Engineer: The target is the FimD/PapC N-terminal domain-containing protein from Providencia hangzhouensis.

Target sequence: MVGNNVTPGKYFLNLNVGDGFIRNVSIEFKQSNDKKVIACFTKEIVSLIPFNKDTQEKINLSKINDNECIHIDKYINNFSYNVDLSKLTLTLSIPQIYLNSIRLTLASENDWDDCISVL

Starting minibinder, our first reference: SELSEEQKAIMRENLELERKYGVGEEMKKSPEARRIPMEIMRRFNAETLRKQAEYQRQQGAASQ

The two are predicted to dock like this:
């Protein structure tokens, strides 16, 4: 499952992988040929995702240009993402088998929920 | 997708916040640092939405 109700353009969003907040990112959503709007995951953005070693080798970022849109769903199964402009979030859904499990035991909290409620 | 001058200014403002408060989890340590980035991100995105609405109107959004 890919894409959400987002008009094309560049957005500032808080990147989450599951429940884990990473940082804010600038990301472009582009109109595809089938009139679908697709997130352009650049090399910079993909490098922030805590993929395990096997998945990093599969994607092989060193062979990808800096401005190229990476189609993450071509490399892993069951990838999806959700955009919520009112909460300023971009949440990636990635099966745990592709992620570095050691990093996933960190206490991930809903601290940005506090920030959203204050806004 | 070309950024407006306002969006370029917002990007510079965000860079200054990152220099002052750090990024990611470090930025969450200060309540001021949490609120301000959300405000500038909303301004950036509002400009994107405004530009896209104008583009669609110029394209004859009703497919005229």
């Amino acid at each position: 499952m890919v894409g959400n109700n987002v008009t094309p353009g560049k957005y500032f969003l808080n990147l989450n992988v599951g429940d884990g907040f990473i940082r804010n990112v600038s990301i472009e959503f582009k109109q595809s040929n089938d009139k679908k709007v697709i997130a352009c995951f650049t090399k910079e953005i993909v490098s922030l995702i805590p993929f395990n070693k096997d998945t990093q080798e599969k994607i092989n970022l060193s062979k990808i240009n800096d401005n190229e849109c990476i189609h993450i769903d071509k490399y892993i199964n069951n990838f999806s993402y959700n955009v919520d402009l009112s909460k300023l979030t971009l949440t990636l859904s990635i099966p745990q088998i592709y992620l570095n499990s050691i990093r996933l035991t960190l206490a991930s909290e809903n601290d940005w929920d506090d920030c959203i409620s204050v806004l | 997708s070309e950024l407006s001058e306002e969006q370029k200014a917002i990007m510079r403002e965000n860079l200054e916040l990152e220099r002052k408060y750090g990024v990611g989890e470090e930025m969450k340590k200060s309540p001021e640092a949490r609120r301000i980035p959300m405000e500038i991100m909303r301004r950036f995105n509002a400009e994107t939405l405004r530009k896209q609405a104008e583009y669609q109107r110029q394209q004859g959004a009703a497919s005229q």

Analyst: All structures and binding effects here come from prediction, not laboratory measurement.

Engineer: In the binder's first helix, Asn14 touches target Phe12 and hydrogen-bonds to Asn24, while Glu18 forms a salt bridge with target Arg23. Before I order N14R/E18Q, does it hurt binding?

Analyst: Yes, predicted binding suffers badly, and no reliable pose emerges. Removing a negative charge and adding a positive one near target Arg23 is plausibly unfavorable, though the mutations aren't separated.

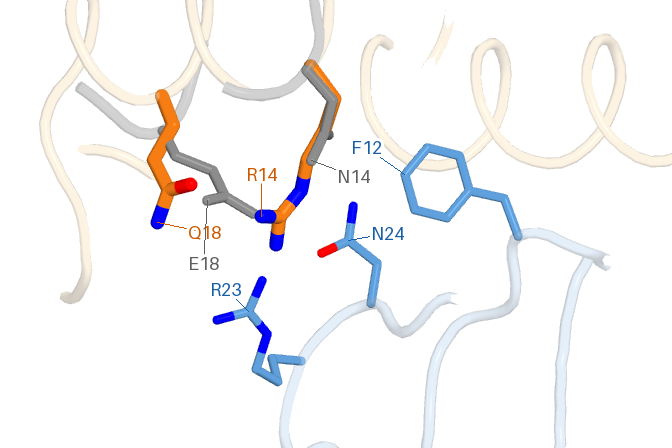
N14R/E18Q overlaid on the reference pose near target Phe12, Arg23 and Asn24, with old side chains gray, new ones orange and target residues blue. Dashes in these pictures mark polar contacts in a single prediction; only those that persist from model to model count as bonds in the text.

Engineer: Binder Ile10 has no steady contact, while Phe44, in the third helix, lies against target Lys10, Tyr11 and Phe12. What's I10M/F44Y likely to do?

Analyst: Likely diminish binding sharply. The complex has no dependable pose, so contacts can't show which mutation is responsible.

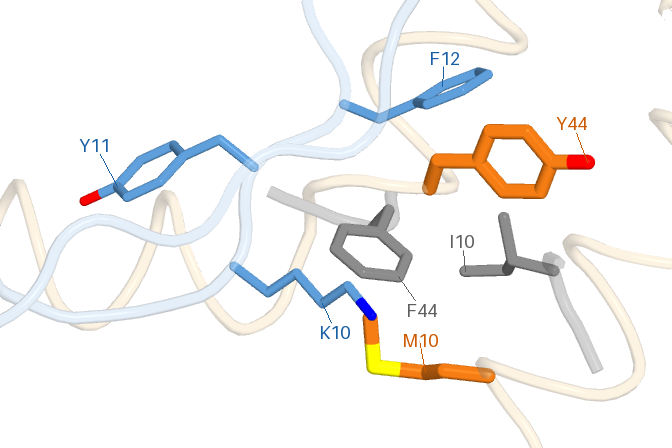
I10M/F44Y, with target Lys10, Tyr11 and Phe12.

Engineer: True or false: F44T alone, replacing that same ring, changes binding very little.

Analyst: False; predicted binding deteriorates severely, with no trustworthy pose. Threonine is probably too small and polar to cover that stretch of target strand.

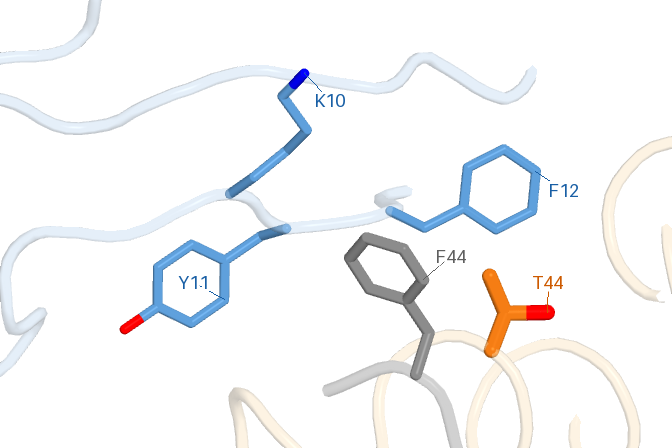
F44T beside target Lys10, Tyr11 and Phe12.

Engineer: Say whether E18D, which shortens the binder's salt-bridge partner for target Arg23, hurts or helps.

Analyst: It hurts, in the prediction. Asp18 finds no steady partner, and other contacts with target Arg23 and Asn24 go too. The charge is unchanged, so reach seems to matter.

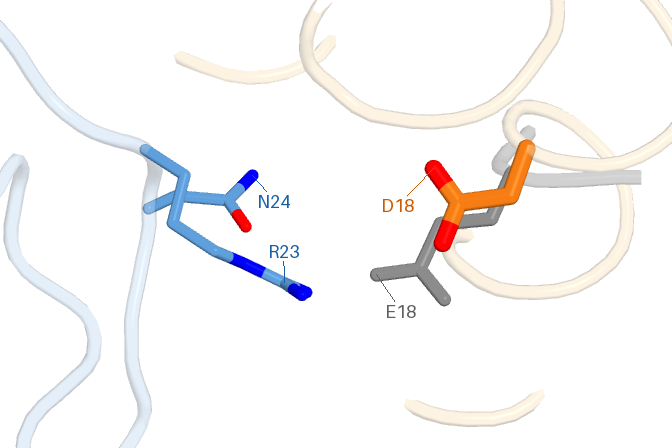
E18D with target Arg23 and Asn24.

Engineer: Binder Thr48 rests on target Gly9, Lys10 and Tyr11, hydrogen-bonding to the Lys10 backbone. What is the net effect of T48Y?

Analyst: A predicted net loss. Tyrosine touches the same residues without that hydrogen bond, and the binder shifts, trading contacts elsewhere. The ring may be too bulky so close to the strand.

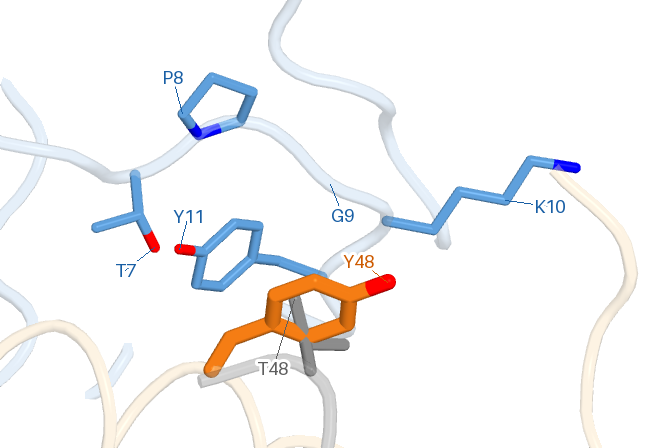
T48Y along target Gly9, Lys10 and Tyr11.

Engineer: I only have budget for improvements. Does E18D/F44N qualify, changing both the bridge to target Arg23 and the ring over target Phe12?

Analyst: It doesn't; computed binding falls steeply, and no credible pose remains. E18D is already harmful alone, and polar asparagine probably adds a loss of hydrophobic packing.

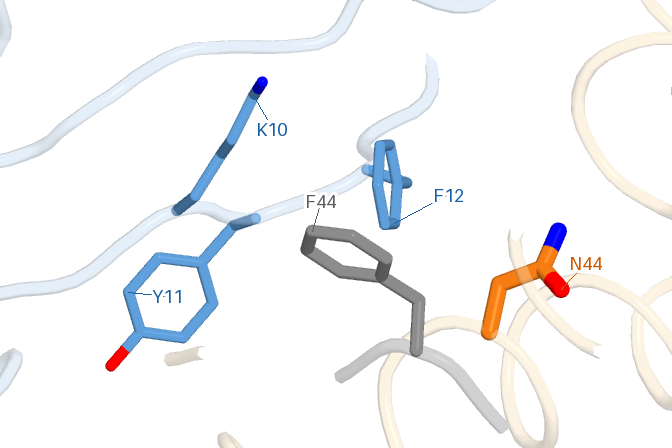
F44N, from E18D/F44N, facing target Lys10, Tyr11 and Phe12.

Engineer: Before I put F44L on the order sheet, does giving up the ring against target Lys10, Tyr11 and Phe12 hurt?

Analyst: No, it's predicted to be essentially neutral, so the reference stays. Leu44 keeps only Phe12, and the binder shifts, picking up contacts elsewhere. A sizable hydrophobic side chain apparently suffices without being aromatic.

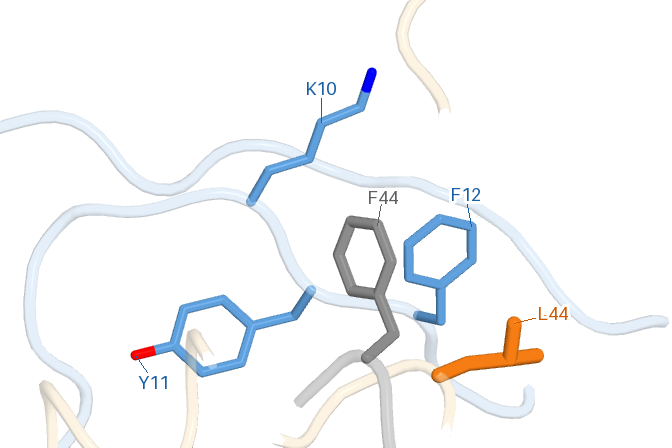
F44L next to target Lys10, Tyr11 and Phe12.

Engineer: Binder Arg42 leans on target Leu88, and Phe44 on the Lys10 to Phe12 stretch. What's R42Y/F44Y likely to do?

Analyst: Likely weaken binding greatly. Tyr44 hydrogen-bonds to target Ser26 but leaves Lys10, Tyr42 only grazes Leu88, and the pose moves. The new bond evidently doesn't compensate, but I can't blame either tyrosine alone.

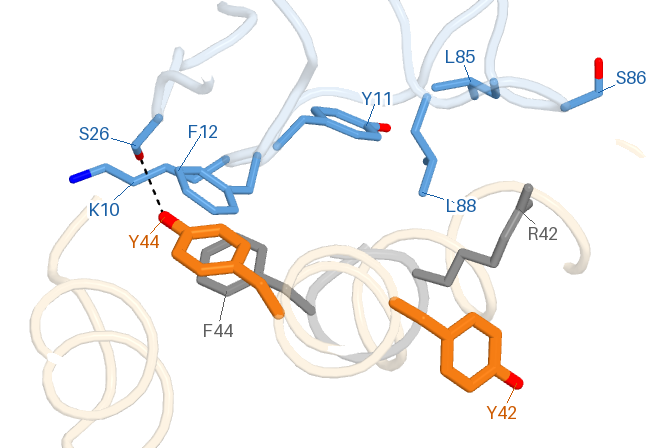
R42Y/F44Y among target Tyr11, Phe12, Ser26 and Leu88.

Engineer: Binder Met38 touches target Leu88, and Thr48 holds the target's Lys10 backbone. True or false: M38Q/T48A changes binding very little.

Analyst: True, as modelled, and it isn't kept. Gln38 skims target Lys87 and Leu88, Ala48 touches only Tyr11, and the shifted binder's Gln52 reaches target Asn5 and Val6. The Thr48 hydrogen bond looks replaceable, which supports bulk as the trouble with Tyr48.

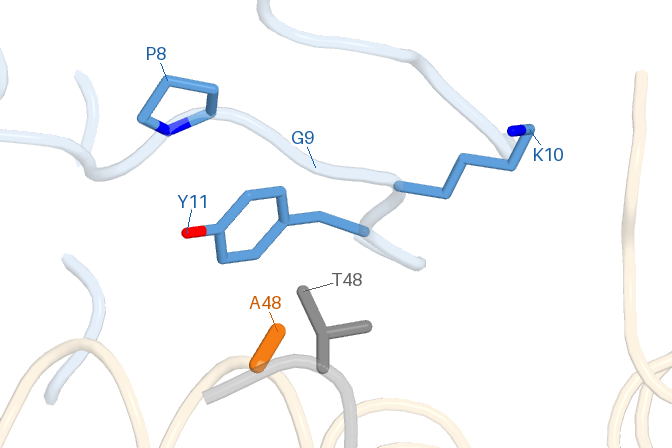
T48A, from M38Q/T48A, with target Gly9, Lys10 and Tyr11.

Engineer: Binder Ser1 hydrogen-bonds to target Glu28, and binder Asn14 meets target Phe12 and Asn24. Does S1D/N14R hurt or help?

Analyst: It's predicted to hurt a great deal. Arg14 keeps both partners, but Asp1 has none, and the pose shifts, losing packing on target Lys10, Phe21 and Arg23. Repulsion could act at either site: Asp1 against target Glu28, or Arg14 against target Arg23.

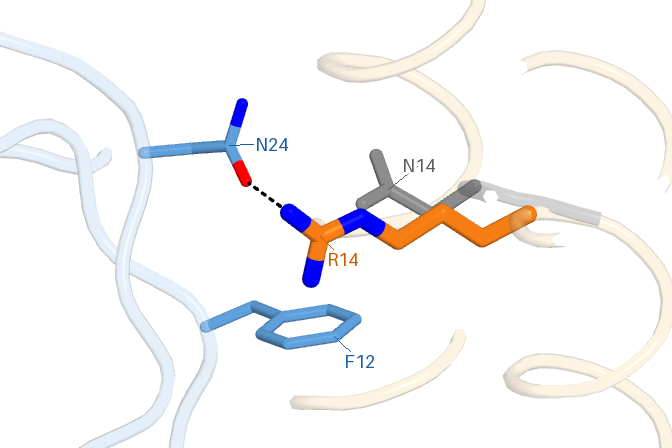
N14R, from S1D/N14R, near target Phe12 and Asn24.

Engineer: What is the net effect of R42W, at the binder's contact with target Leu88?

Analyst: No net effect is predicted, so the reference stands. Tryptophan still lies on Leu88, with gains and losses elsewhere. That contact doesn't seem to need a charge.

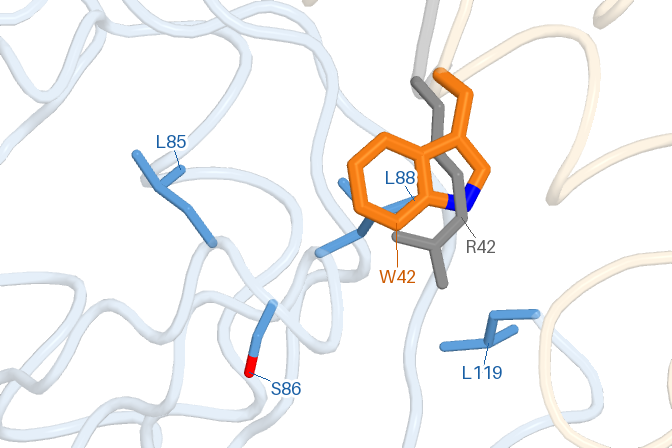
R42W with target Leu85, Ser86, Leu88 and Leu119.

Engineer: Leu3, in the binder's opening loop, touches target Lys10, and binder Ile40 has no steady contact. Does L3M/I40L earn a place in my budget?

Analyst: It qualifies; predicted binding goes up, and this becomes the reference. Met3 stays on Lys10 and Leu40 brushes target Phe12. Binder Ile10 also gains Phe12, and binder Gly24 forms a backbone hydrogen bond with target Ile22, although binder Asn14 loses its bond to target Asn24. Better hydrophobic enclosure of Phe12 may contribute, but neither mutation is isolated.

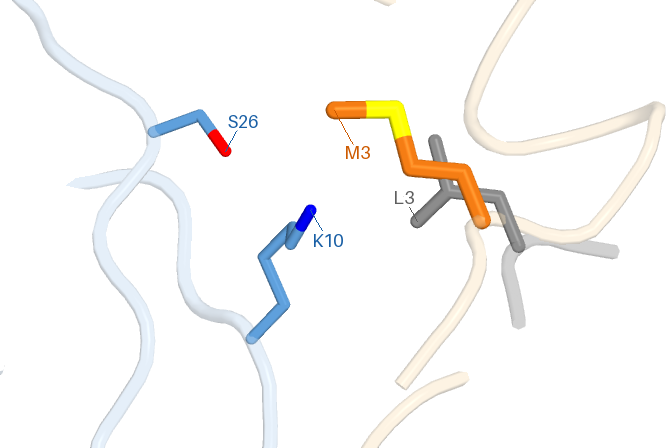
L3M, from L3M/I40L, with target Lys10 and Ser26.

Engineer: Binder Asn14 now just touches target Phe12. Before I order N14A, does it hurt?

Analyst: Yes, predicted binding suffers. Alanine still touches Phe12, though perhaps covering less of it. The backbone bond from binder Gly24 disappears, but the contacts give no firm explanation.

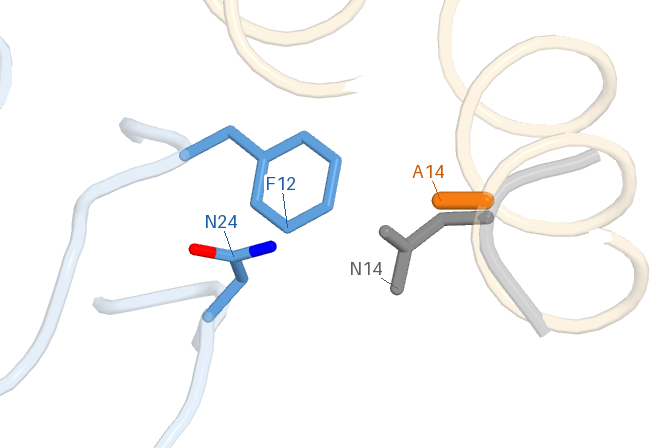
N14A beside target Phe12 and Asn24.

Engineer: Gly24, in a binder loop, makes that backbone bond to target Ile22, and binder Arg42 meets target Leu88. What's G24Y/R42G likely to do?

Analyst: Likely diminish binding drastically; no convincing pose is found. The loop may need glycine's flexibility, or glycine at 42 may destabilize the helix and uncover Leu88.

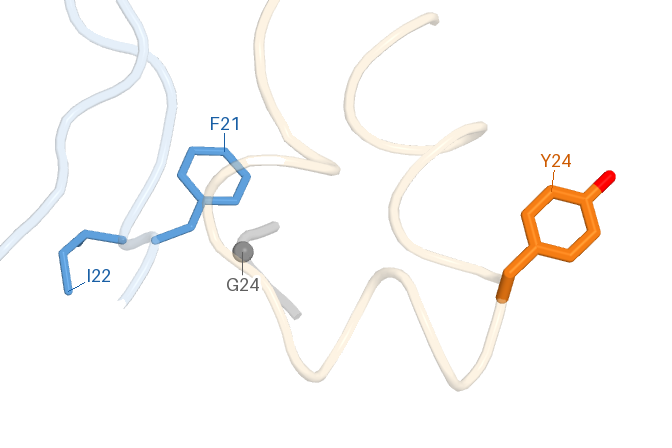
G24Y, from G24Y/R42G, overlaid on the reference pose by target Phe21 and Ile22.

Engineer: True or false: R42K, again opposite target Leu88, changes binding very little.

Analyst: True, by prediction, and Arg42 stays. Lysine keeps the contact, presumably because its carbon chain packs much as arginine's does.

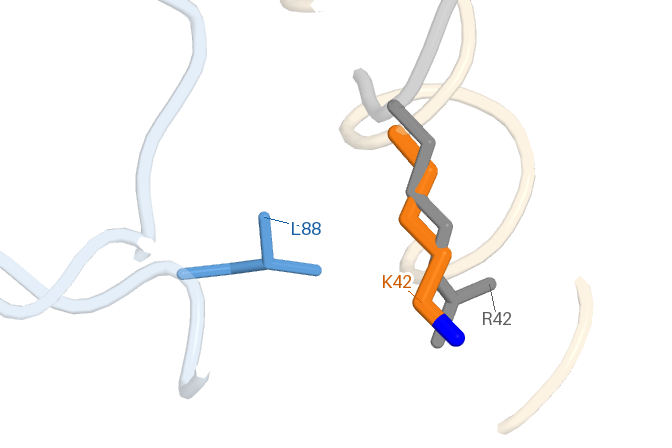
R42K against target Leu88.

Engineer: Say whether N14H, at the binder position touching target Phe12, hurts or helps.

Analyst: It's predicted to help, and becomes the reference. His14 packs against target Phe12 and Asn24 and hydrogen-bonds to Asn24. Binder Glu25 gains target Phe21, while the Gly24 backbone bond goes. A compact polar ring plausibly suits this half-aromatic, half-polar spot.

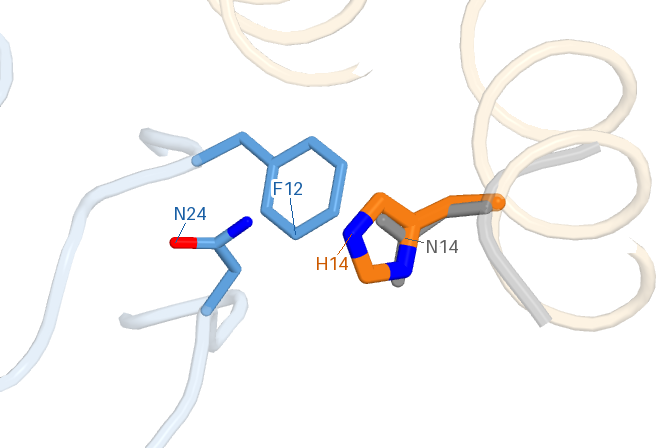
N14H with target Phe12 and Asn24.

Engineer: Gln59, late in the binder's third helix, has no steady target contact. What is the net effect of Q59R?

Analyst: None is predicted, and it isn't adopted. Arginine finds no partner either, probably being too far from the target.

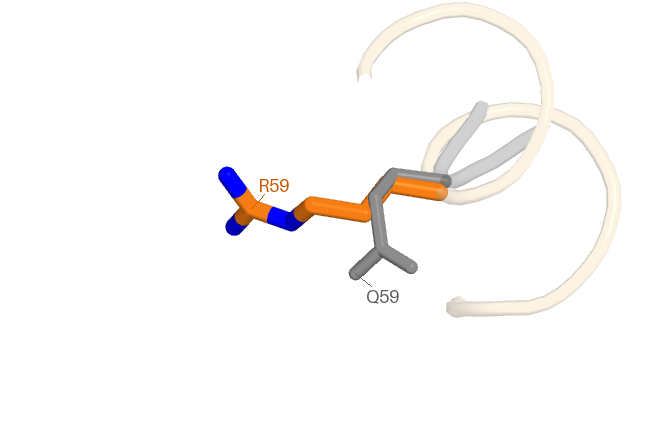
Q59R, with no target residue close enough to draw.

Engineer: Binder Pro37 grazes target Asn24, and Met41 lies across target Phe12, Leu13, Asn14, Asn24 and Leu88. Does P37V/M41Q make my budget?

Analyst: It does; computed binding rises, making this the reference. Val37 still grazes Asn24. Gln41 keeps Phe12 and Leu88 and hydrogen-bonds to target Asn14, while binder His14 loses its bond to Asn24. Glutamine may suit that partly polar patch, or replacing proline may steady the helix; the credit can't be divided.

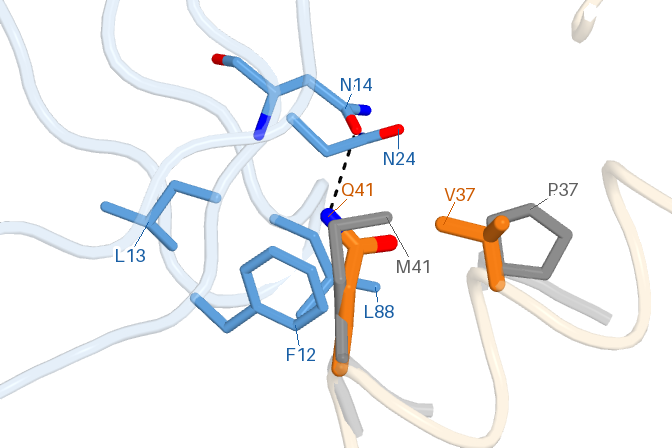
P37V/M41Q among target Phe12, Asn14, Asn24 and Leu88.

Engineer: Lys28, in the binder's second helix, touches target Phe21, and Phe44 still covers target Lys10, Tyr11 and Phe12. Before I order K28A/F44Y, does it hurt?

Analyst: No, the prediction is essentially neutral, so the reference holds. Ala28 keeps Phe21, and Tyr44 retains its neighbors while hydrogen-bonding to target Ser26. The earlier losses with F44Y therefore probably depended on the accompanying mutations or the older background.

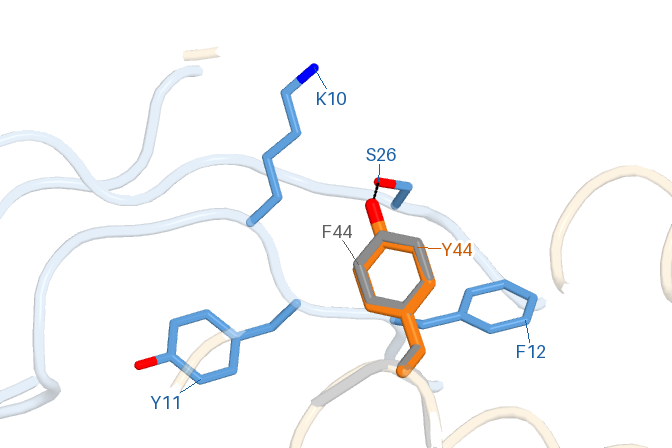
F44Y, from K28A/F44Y, with the reference overlaid on the new pose near target Lys10, Tyr11, Phe12 and Ser26.

Engineer: Which design is best overall?

Analyst: The one carrying L3M/N14H/P37V/I40L/M41Q. It is predicted to bind far better than the start, with a confidently modelled interface.

Its sequence: SEMSEEQKAIMREHLELERKYGVGEEMKKSPEARRIVMELQRRFNAETLRKQAEYQRQQGAASQ

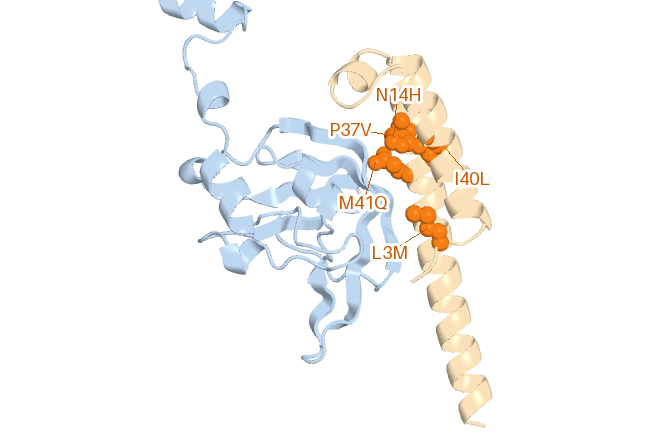
The whole final complex, target pale blue and binder pale orange, with side chains that differ from the start as orange spheres.

Engineer: So what does this target want from a binder?

Analyst: The predictions favor covering the target strand from Gly9 to Phe12. Binder Ile10, Met11, His14, Gln41 and Phe44 surround Phe12, while Asn45 and Thr48 hydrogen-bond to the strand's backbone. Binder position 44 needs a sizable hydrophobic side chain: phenylalanine, leucine or, in some settings, tyrosine. Position 48 does best small, 14 with histidine, and 18 with glutamate, long enough to reach target Arg23. Glutamine at 41, paired with Val37, offers a hydrogen bond to target Asn14. Position 42 accepts arginine, lysine or tryptophan.

They disfavor small polar residues at binder position 44, tyrosine at 48, aspartate at 18 and alanine at 14. Arg14, Asp1, Tyr24 and Gly42 in the binder also warrant caution, though each appears only in paired mutations.